Q: The target is a Rieske domain-containing protein from Leadbetterella byssophila.

Target sequence: MKKALIPLLALFLLSCEEGTLPDPSPGNPDALNLSLDLDHSEYSKLRTVGQSHLLVKEKIIVARIEGNNFKAVSGYCPSDGITPITYNSSNKTFSCSKDNITYDLDGKAKSGGNHLTAYKAWFVVNNSNGIVRIAEN

Starting minibinder: QSAPGMTAERDGDTLTLNGVDFKKPAGKGQLIITKEFNDFEDTDYYRIDATYADGEPATKYASDADDLRKVLREISDVSAADVDAIVALVLQ

Modelled complex:
Amino acid sequence: MKKALIPLLALFLLSCEEGTLPDPSPGNPDALNLSLDLDHSEYSKLRTVGQSHLLVKEKIIVARIEGNNFKAVSGYCPSDGITPITYNSSNKTFSCSKDNITYDLDGKAKSGGNHLTAYKAWFVVNNSNGIVRIAEN
Amino acid sequence: QSAPGMTAERDGDTLTLNGVDFKKPAGKGQLIITKEFNDFEDTDYYRIDATYADGEPATKYASDADDLRKVLREISDVSAADVDAIVALVLQ
Repeated sequence: MKKALIPLLALFLLSCEEGTLPDPSPGNPDALNLSLDLDHSEYSKLRTVGQSHLLVKEKIIVARIEGNNFKAVSGYCPSDGITPITYNSSNKTFSCSKDNITYDLDGKAKSGGNHLTAYKAWFVVNNSNGIVRIAEN
Repeated sequence: QSAPGMTAERDGDTLTLNGVDFKKPAGKGQLIITKEFNDFEDTDYYRIDATYADGEPATKYASDADDLRKVLREISDVSAADVDAIVALVLQ
């Protein structure tokens, strides 16, 4: 019975975290750790290859490149911090319309200028739902 | 083959099931089950694309065979024996 009580307490703690992914590794507890549930209507654009979603609070743009391959970079132009970066599915690039700069999928400027910050973005399955995880490189 | 009225057709990593009895909305529809690879997790998973009887699409996922069985039992009235047969075909 005491063993059952201890697992039950741990189960309650796990239940409080049900539907969320684990916290970042112990070596970087403040690391960015986002989980975007693709069944959530807010992220509905990411259900379609070639579409993107702007995380306004986090200032990150996430694009679905092909299949379940995702890329994430800074969501706003480095020059002003307020003009949104857009994803161009036809040539698989990001761009800043303010500065007329095109970036590759890793945020590297193609023609000089400042680079975007790139993030890790990957797909996982959780309770039959597709989740996009986003973390710092 | 699965149960009468349901057919299975395999093309590589994709299994197409026609005549699937869905629960909600009730009626015949299609399932397409695709084995995909997650480079980051270095594991396979399964994409399950449903077209329900009313034509509405949905996508679900399964991380392994047990999850695939769970999803199939949740969304359809396919028998346990037919679920096992479907999983066996997917895993070939």

A: All structures and binding changes here are a model's predictions, not measurements.

Q: What happens when the first round mutates the binder's glutamate 41 to tyrosine?

A: It is predicted to weaken binding. Glu41, in a loop, hydrogen-bonds to the target's Trp122 and rests against its Val124. The variant has no reliable placement, so what the ring does is unclear. The starting design remains the baseline.

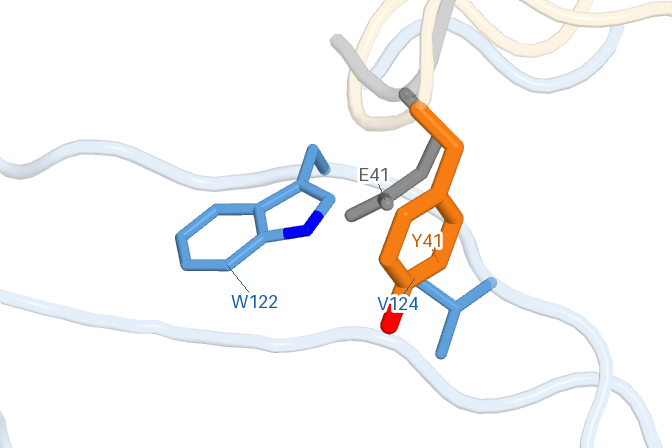
Glutamate 41 to tyrosine, overlaid on the earlier pose near Trp122 and Val124, with the old side chain gray, the new one orange and target residues blue. The close-ups each come from a single predicted structure, whose polar contacts are dashed; a bond that most other predictions lack is treated as absent in the text.

Q: What about leucine 15 to isoleucine, on the binder's second strand?

A: Predicted binding is essentially unchanged. Neither of these similar hydrophobic residues makes lasting contact with the target. The baseline keeps leucine.

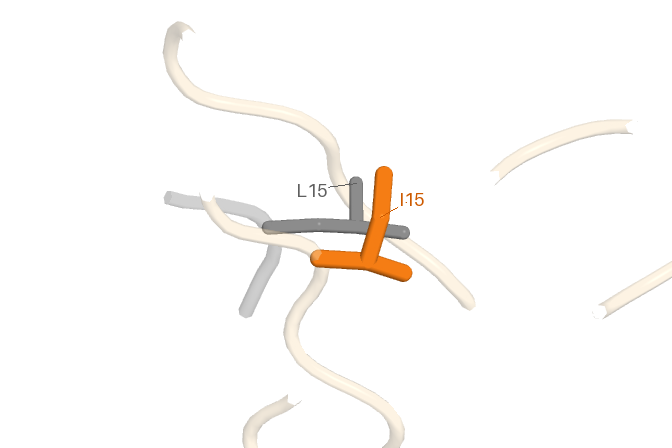
Leucine 15 to isoleucine, with no target residue close enough to draw.

Q: And glutamate 36 to aspartate, on the third strand?

A: Binding is expected to weaken, so Glu36 stays. It hydrogen-bonds to the target's Asn68. Aspartate has the same charge but is one carbon shorter and may not reach, though the variant's pose is too uncertain to tell.

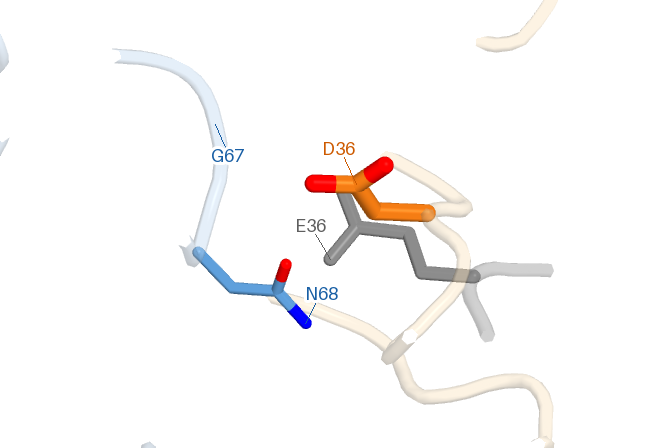
Glutamate 36 to aspartate, near the target's Gly67 and Asn68.

Q: Suppose leucine 15 to isoleucine, isoleucine 32 to valine and glutamate 41 to tyrosine come together?

A: The trio is predicted to weaken binding and is dropped. Only position 41 has steady target contacts in the baseline, and as with Tyr41 alone, no dependable pose emerges.

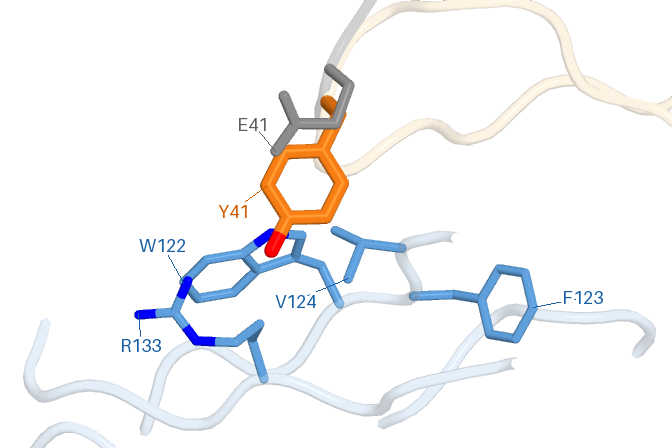
Glutamate 41 to tyrosine, overlaid on the earlier pose near the target's Trp122, Phe123, Val124 and Arg133.

Q: How does lysine 60 to threonine fare, on the fifth strand?

A: Predicted binding weakens, so Lys60 stays. It only grazes the target's Ser128, which hardly explains why the shorter, uncharged threonine leaves the complex uncertain.

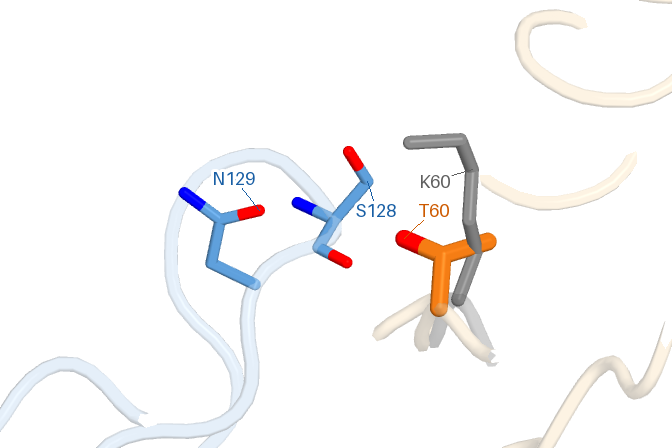
Lysine 60 to threonine, overlaid on the earlier pose near the target's Ser128 and Asn129.

Q: What of glutamate 36 to arginine with glutamate 41 to asparagine?

A: This pair is predicted to weaken binding and is set aside. The glutamates hydrogen-bond to the target's Asn68 and Trp122, respectively. Reversing one charge and shortening the other side chain could disturb either bond, but the variant cannot be placed reliably.

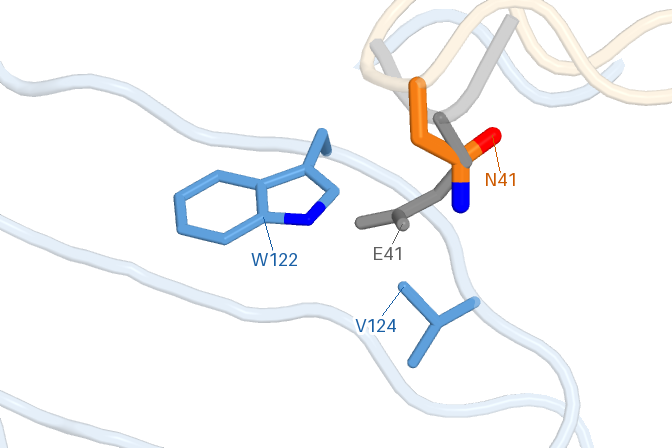
Glutamate 41 to asparagine, overlaid on the earlier pose near the target's Trp122 and Val124.

Q: And tyrosine 61 to serine?

A: Weaker binding is predicted, and Tyr61 stays. It lies against the target's Phe123, Val125 and Gly130, while its backbone hydrogen-bonds to that of Ser128. The new pose is uncertain, but serine is probably too small to cover this largely nonpolar patch.

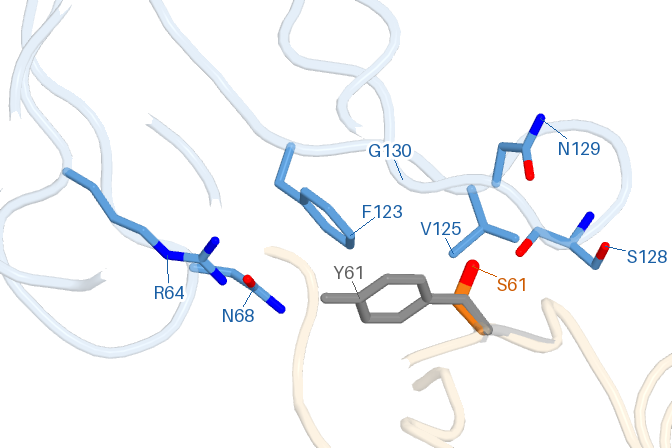
Tyrosine 61 to serine, overlaid on the earlier pose near target residues including Phe123, Val125, Ser128 and Gly130.

Q: Next come phenylalanine 40 to tyrosine, glutamate 41 to aspartate and alanine 62 to lysine. What follows?

A: They are predicted to weaken binding, leaving the baseline as it is. On the target, Phe40 leans against Trp122, Glu41 hydrogen-bonds to it, and Ala62 brushes Val125. An added hydroxyl, a shorter acid or a bulky charge could each interfere, and no trustworthy pose separates them.

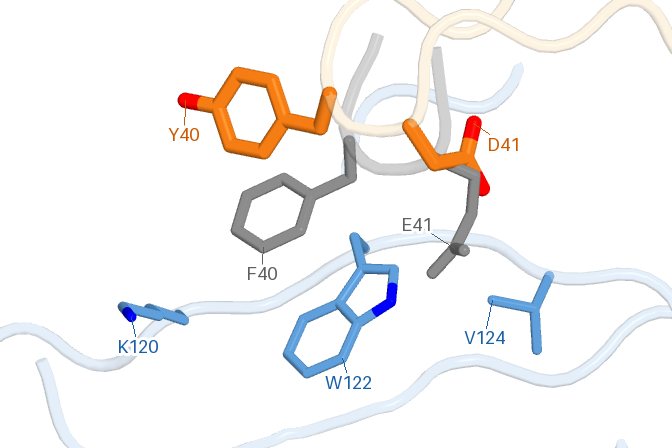
Phenylalanine 40 to tyrosine and glutamate 41 to aspartate, overlaid on the earlier pose near the target's Lys120, Trp122 and Val124.

Q: How about isoleucine 32 to valine, phenylalanine 37 to arginine and glutamate 41 to tyrosine?

A: This combination is predicted to strengthen binding and becomes the baseline. Tyr41 keeps the hydrogen bond to the target's Trp122 and the contact with Val124, and also lays its ring against Trp122. Positions 32 and 37 have no steady target contact before or after. Since Tyr41 fared worse alone and in the earlier trio with Val32, Arg37 may supply a helpful context, though it is never tested alone.

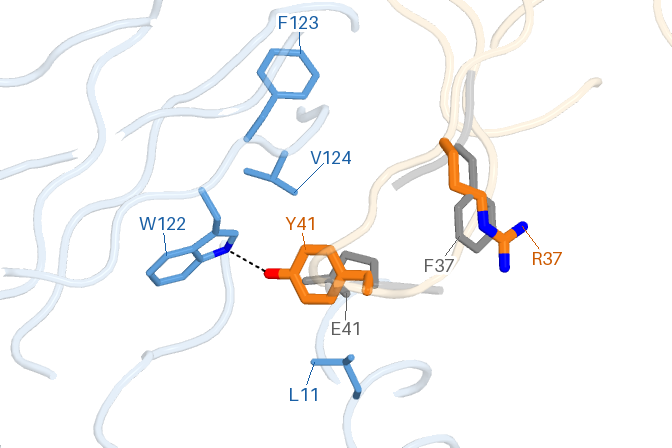
Glutamate 41 to tyrosine and phenylalanine 37 to arginine, with the old binder overlaid on the new pose, near the target's Leu11, Trp122, Phe123 and Val124.

Q: What does aspartate 64 to asparagine do, in a binder loop?

A: It strengthens predicted binding and joins the baseline. It removes a negative charge, but neither residue touches the target consistently, so contacts do not explain the gain.

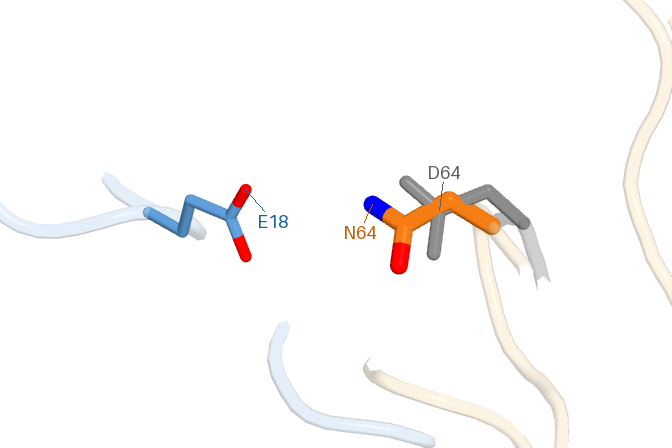
Aspartate 64 to asparagine, with the target's Glu18.

Q: And tyrosine 41 to arginine?

A: Binding is predicted to weaken sharply, so Tyr41 stays. A flexible, positive side chain may be a poor substitute for a ring that both touches and hydrogen-bonds to the target's Trp122. The variant's placement is unresolved.

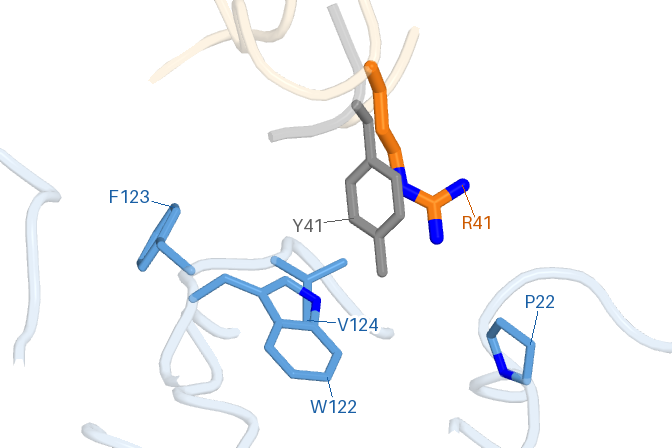
Tyrosine 41 to arginine, overlaid on the earlier pose near the target's Pro22, Trp122, Phe123 and Val124.

Q: What about asparagine 38 to tyrosine, on the third strand?

A: A large loss of binding is predicted, and Asn38 is retained. Its small amide hydrogen-bonds to the backbone of the target's Phe123. A bulky ring probably cannot reproduce that close geometry, although no reliable pose shows this.

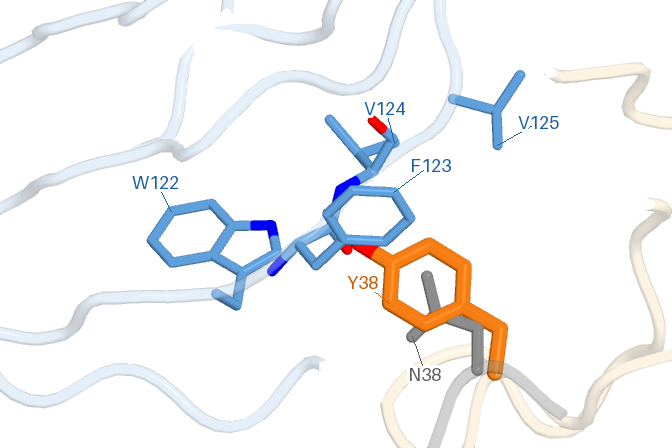
Asparagine 38 to tyrosine, overlaid on the earlier pose near the target's Trp122 through Val125.

Q: Suppose a round combines phenylalanine 40 to serine, tyrosine 45 to isoleucine and tyrosine 61 to histidine?

A: It is predicted to weaken binding greatly and is discarded. Phe40 covers the target's Trp122, while both tyrosines meet its Phe123 and Val125. Tyr45, on the fourth strand, also hydrogen-bonds to the target's Asn68, which isoleucine's side chain cannot do. Lost aromatic surface is a plausible cause, but the pose is uncertain and no mutation is isolated.

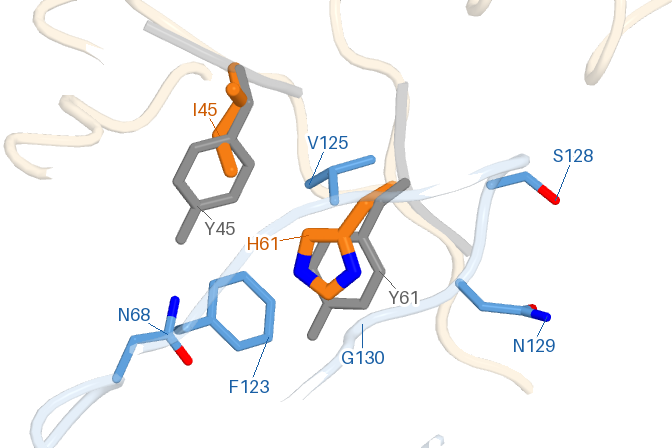
Tyrosine 61 to histidine and tyrosine 45 to isoleucine, overlaid on the earlier pose near target residues including Asn68, Phe123 and Val125.

Q: And phenylalanine 40 to valine with tyrosine 61 to histidine?

A: Predicted binding falls steeply, so the baseline holds. Even with Tyr45 intact, no convincing pose forms. Valine offers the target's Trp122 less surface, and histidine is smaller and more polar than tyrosine against its Phe123 and Val125. Either could be responsible.

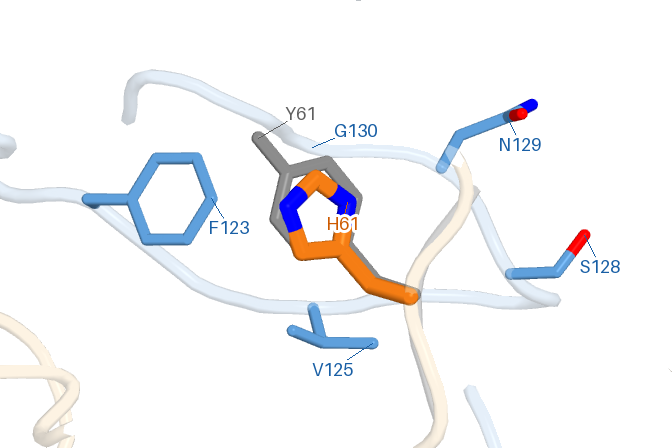
Tyrosine 61 to histidine, overlaid on the earlier pose near target residues including Phe123, Val125 and Ser128.

Q: How do arginine 47 to glutamine and serine 76 to alanine fare?

A: Together they are predicted to strengthen binding, and both enter the baseline. Arg47, on the fourth strand, sits near the target's like-charged Arg64, whereas neutral Gln47 hydrogen-bonds to the target's Asn68. Trading repulsion for a bond is a likely explanation. Loop position 76 has no steady target contact either way, but its contribution cannot be excluded.

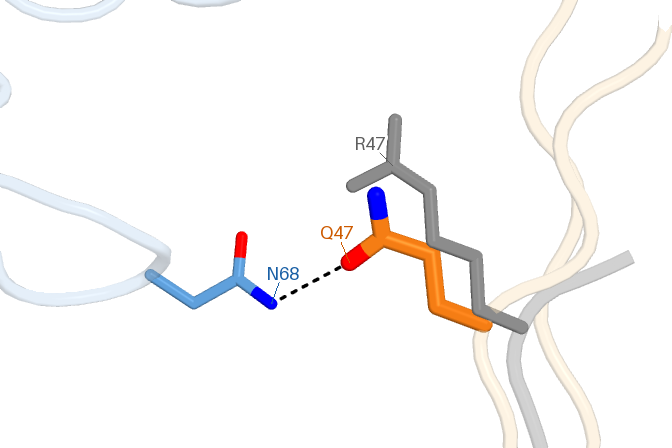
Arginine 47 to glutamine, beside the target's Asn68.

Q: What about leucine 15 to isoleucine, tyrosine 41 to phenylalanine and alanine 76 to valine?

A: Much weaker binding is predicted, and none is kept. Phe41 still touches the target's Trp122 and Val124 but, lacking a hydroxyl, loses the hydrogen bond. The binder also shifts, and its Lys60 loses a salt bridge to the target's Asp39. Positions 15 and 76 still make no lasting target contact, so the hydroxyl is a reasonable but unproven suspect.

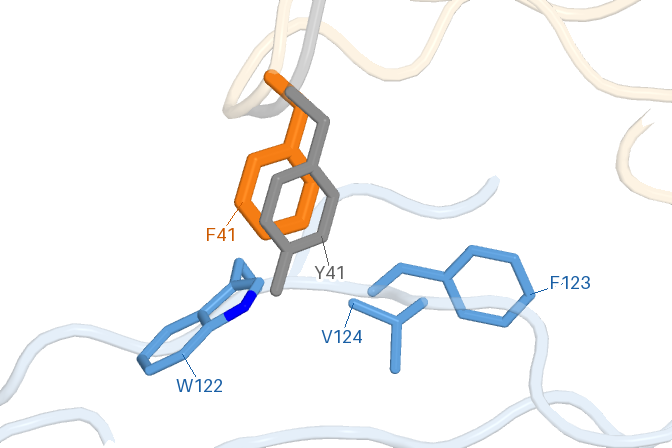
Tyrosine 41 to phenylalanine, near the target's Trp122, Phe123 and Val124.

Q: And asparagine 38 to glutamate, tyrosine 41 to asparagine and serine 63 to glutamine?

A: These are predicted to weaken binding severely, so the baseline stands. Glutamate cannot donate a hydrogen bond to the target's Phe123 backbone as an amide can, and Asn41 has no ring to offer its Trp122. Ser63 only skims the target's Val125. With the pose unresolved, each mutation's share is unknown.

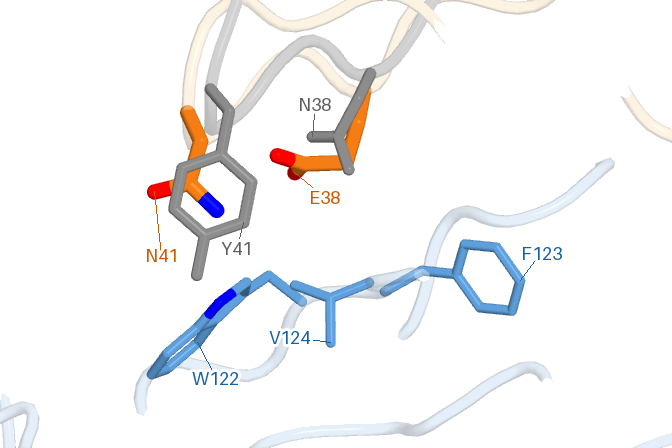
Tyrosine 41 to asparagine and asparagine 38 to glutamate, near the target's Trp122, Phe123 and Val124.

Q: What does glutamate 36 to leucine do?

A: It is predicted to strengthen binding and is carried forward. In this baseline Glu36 no longer has a steady target contact, so its original hydrogen bond is not at stake. Leu36 only lightly touches the target's Asn68, and the binder's Lys60 loses its salt bridge to the target's Asp39. These contacts do not account for the gain.

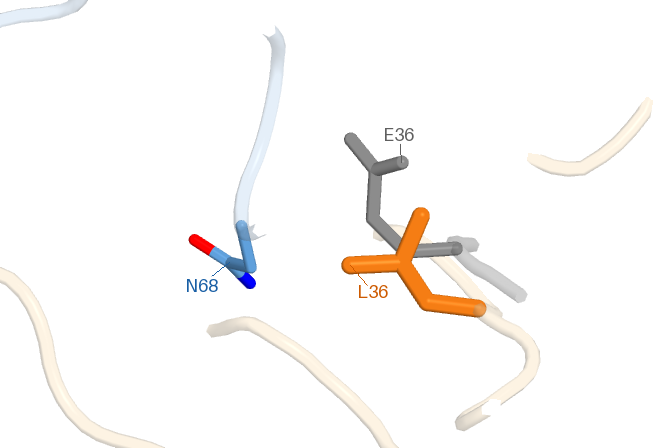
Glutamate 36 to leucine, beside the target's Asn68.

Q: Which design comes out best overall?

A: This latest one, with a confidently modelled interface and far stronger predicted binding than the start. It carries Val32, Leu36, Arg37, Tyr41, Gln47, Asn64 and Ala76.

Its sequence: QSAPGMTAERDGDTLTLNGVDFKKPAGKGQLVITKLRNDFYDTDYYQIDATYADGEPATKYASNADDLRKVLREIADVSAADVDAIVALVLQ

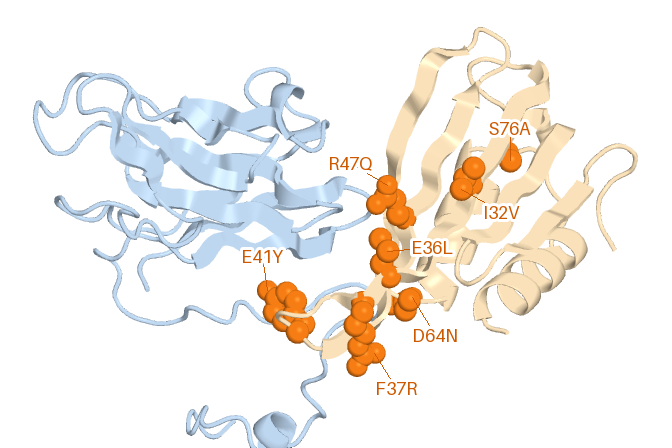
The final complex, with the target pale blue, the binder pale orange and side chains that differ from the start as orange spheres.

Q: What does this target want from a binder?

A: The predictions favor aromatic rings over the target's strand from Trp122 to Val125, supported by hydrogen bonds. The binder's Phe40 and Tyr41 meet Trp122, with Tyr41 also supplying a hydrogen bond and touching Val124, though that tyrosine is favored only in company with other mutations. Tyr45 and Tyr61 cover the target's Phe123 and Val125, and Tyr61 extends along its Ser128 to Gly130 with a backbone hydrogen bond.

The favored polar partners are a small amide at binder position 38 for the target's Phe123 backbone, and Tyr45 and neutral Gln47 for its Asn68. Leucine is preferred to glutamate at 36 in the final setting.

The predictions argue against shrinking the interface rings, replacing Asn38 with a bulky or acidic residue, or putting arginine at 41. They more tentatively disfavor removing the Tyr41 hydroxyl or placing positive charge near the target's Arg64.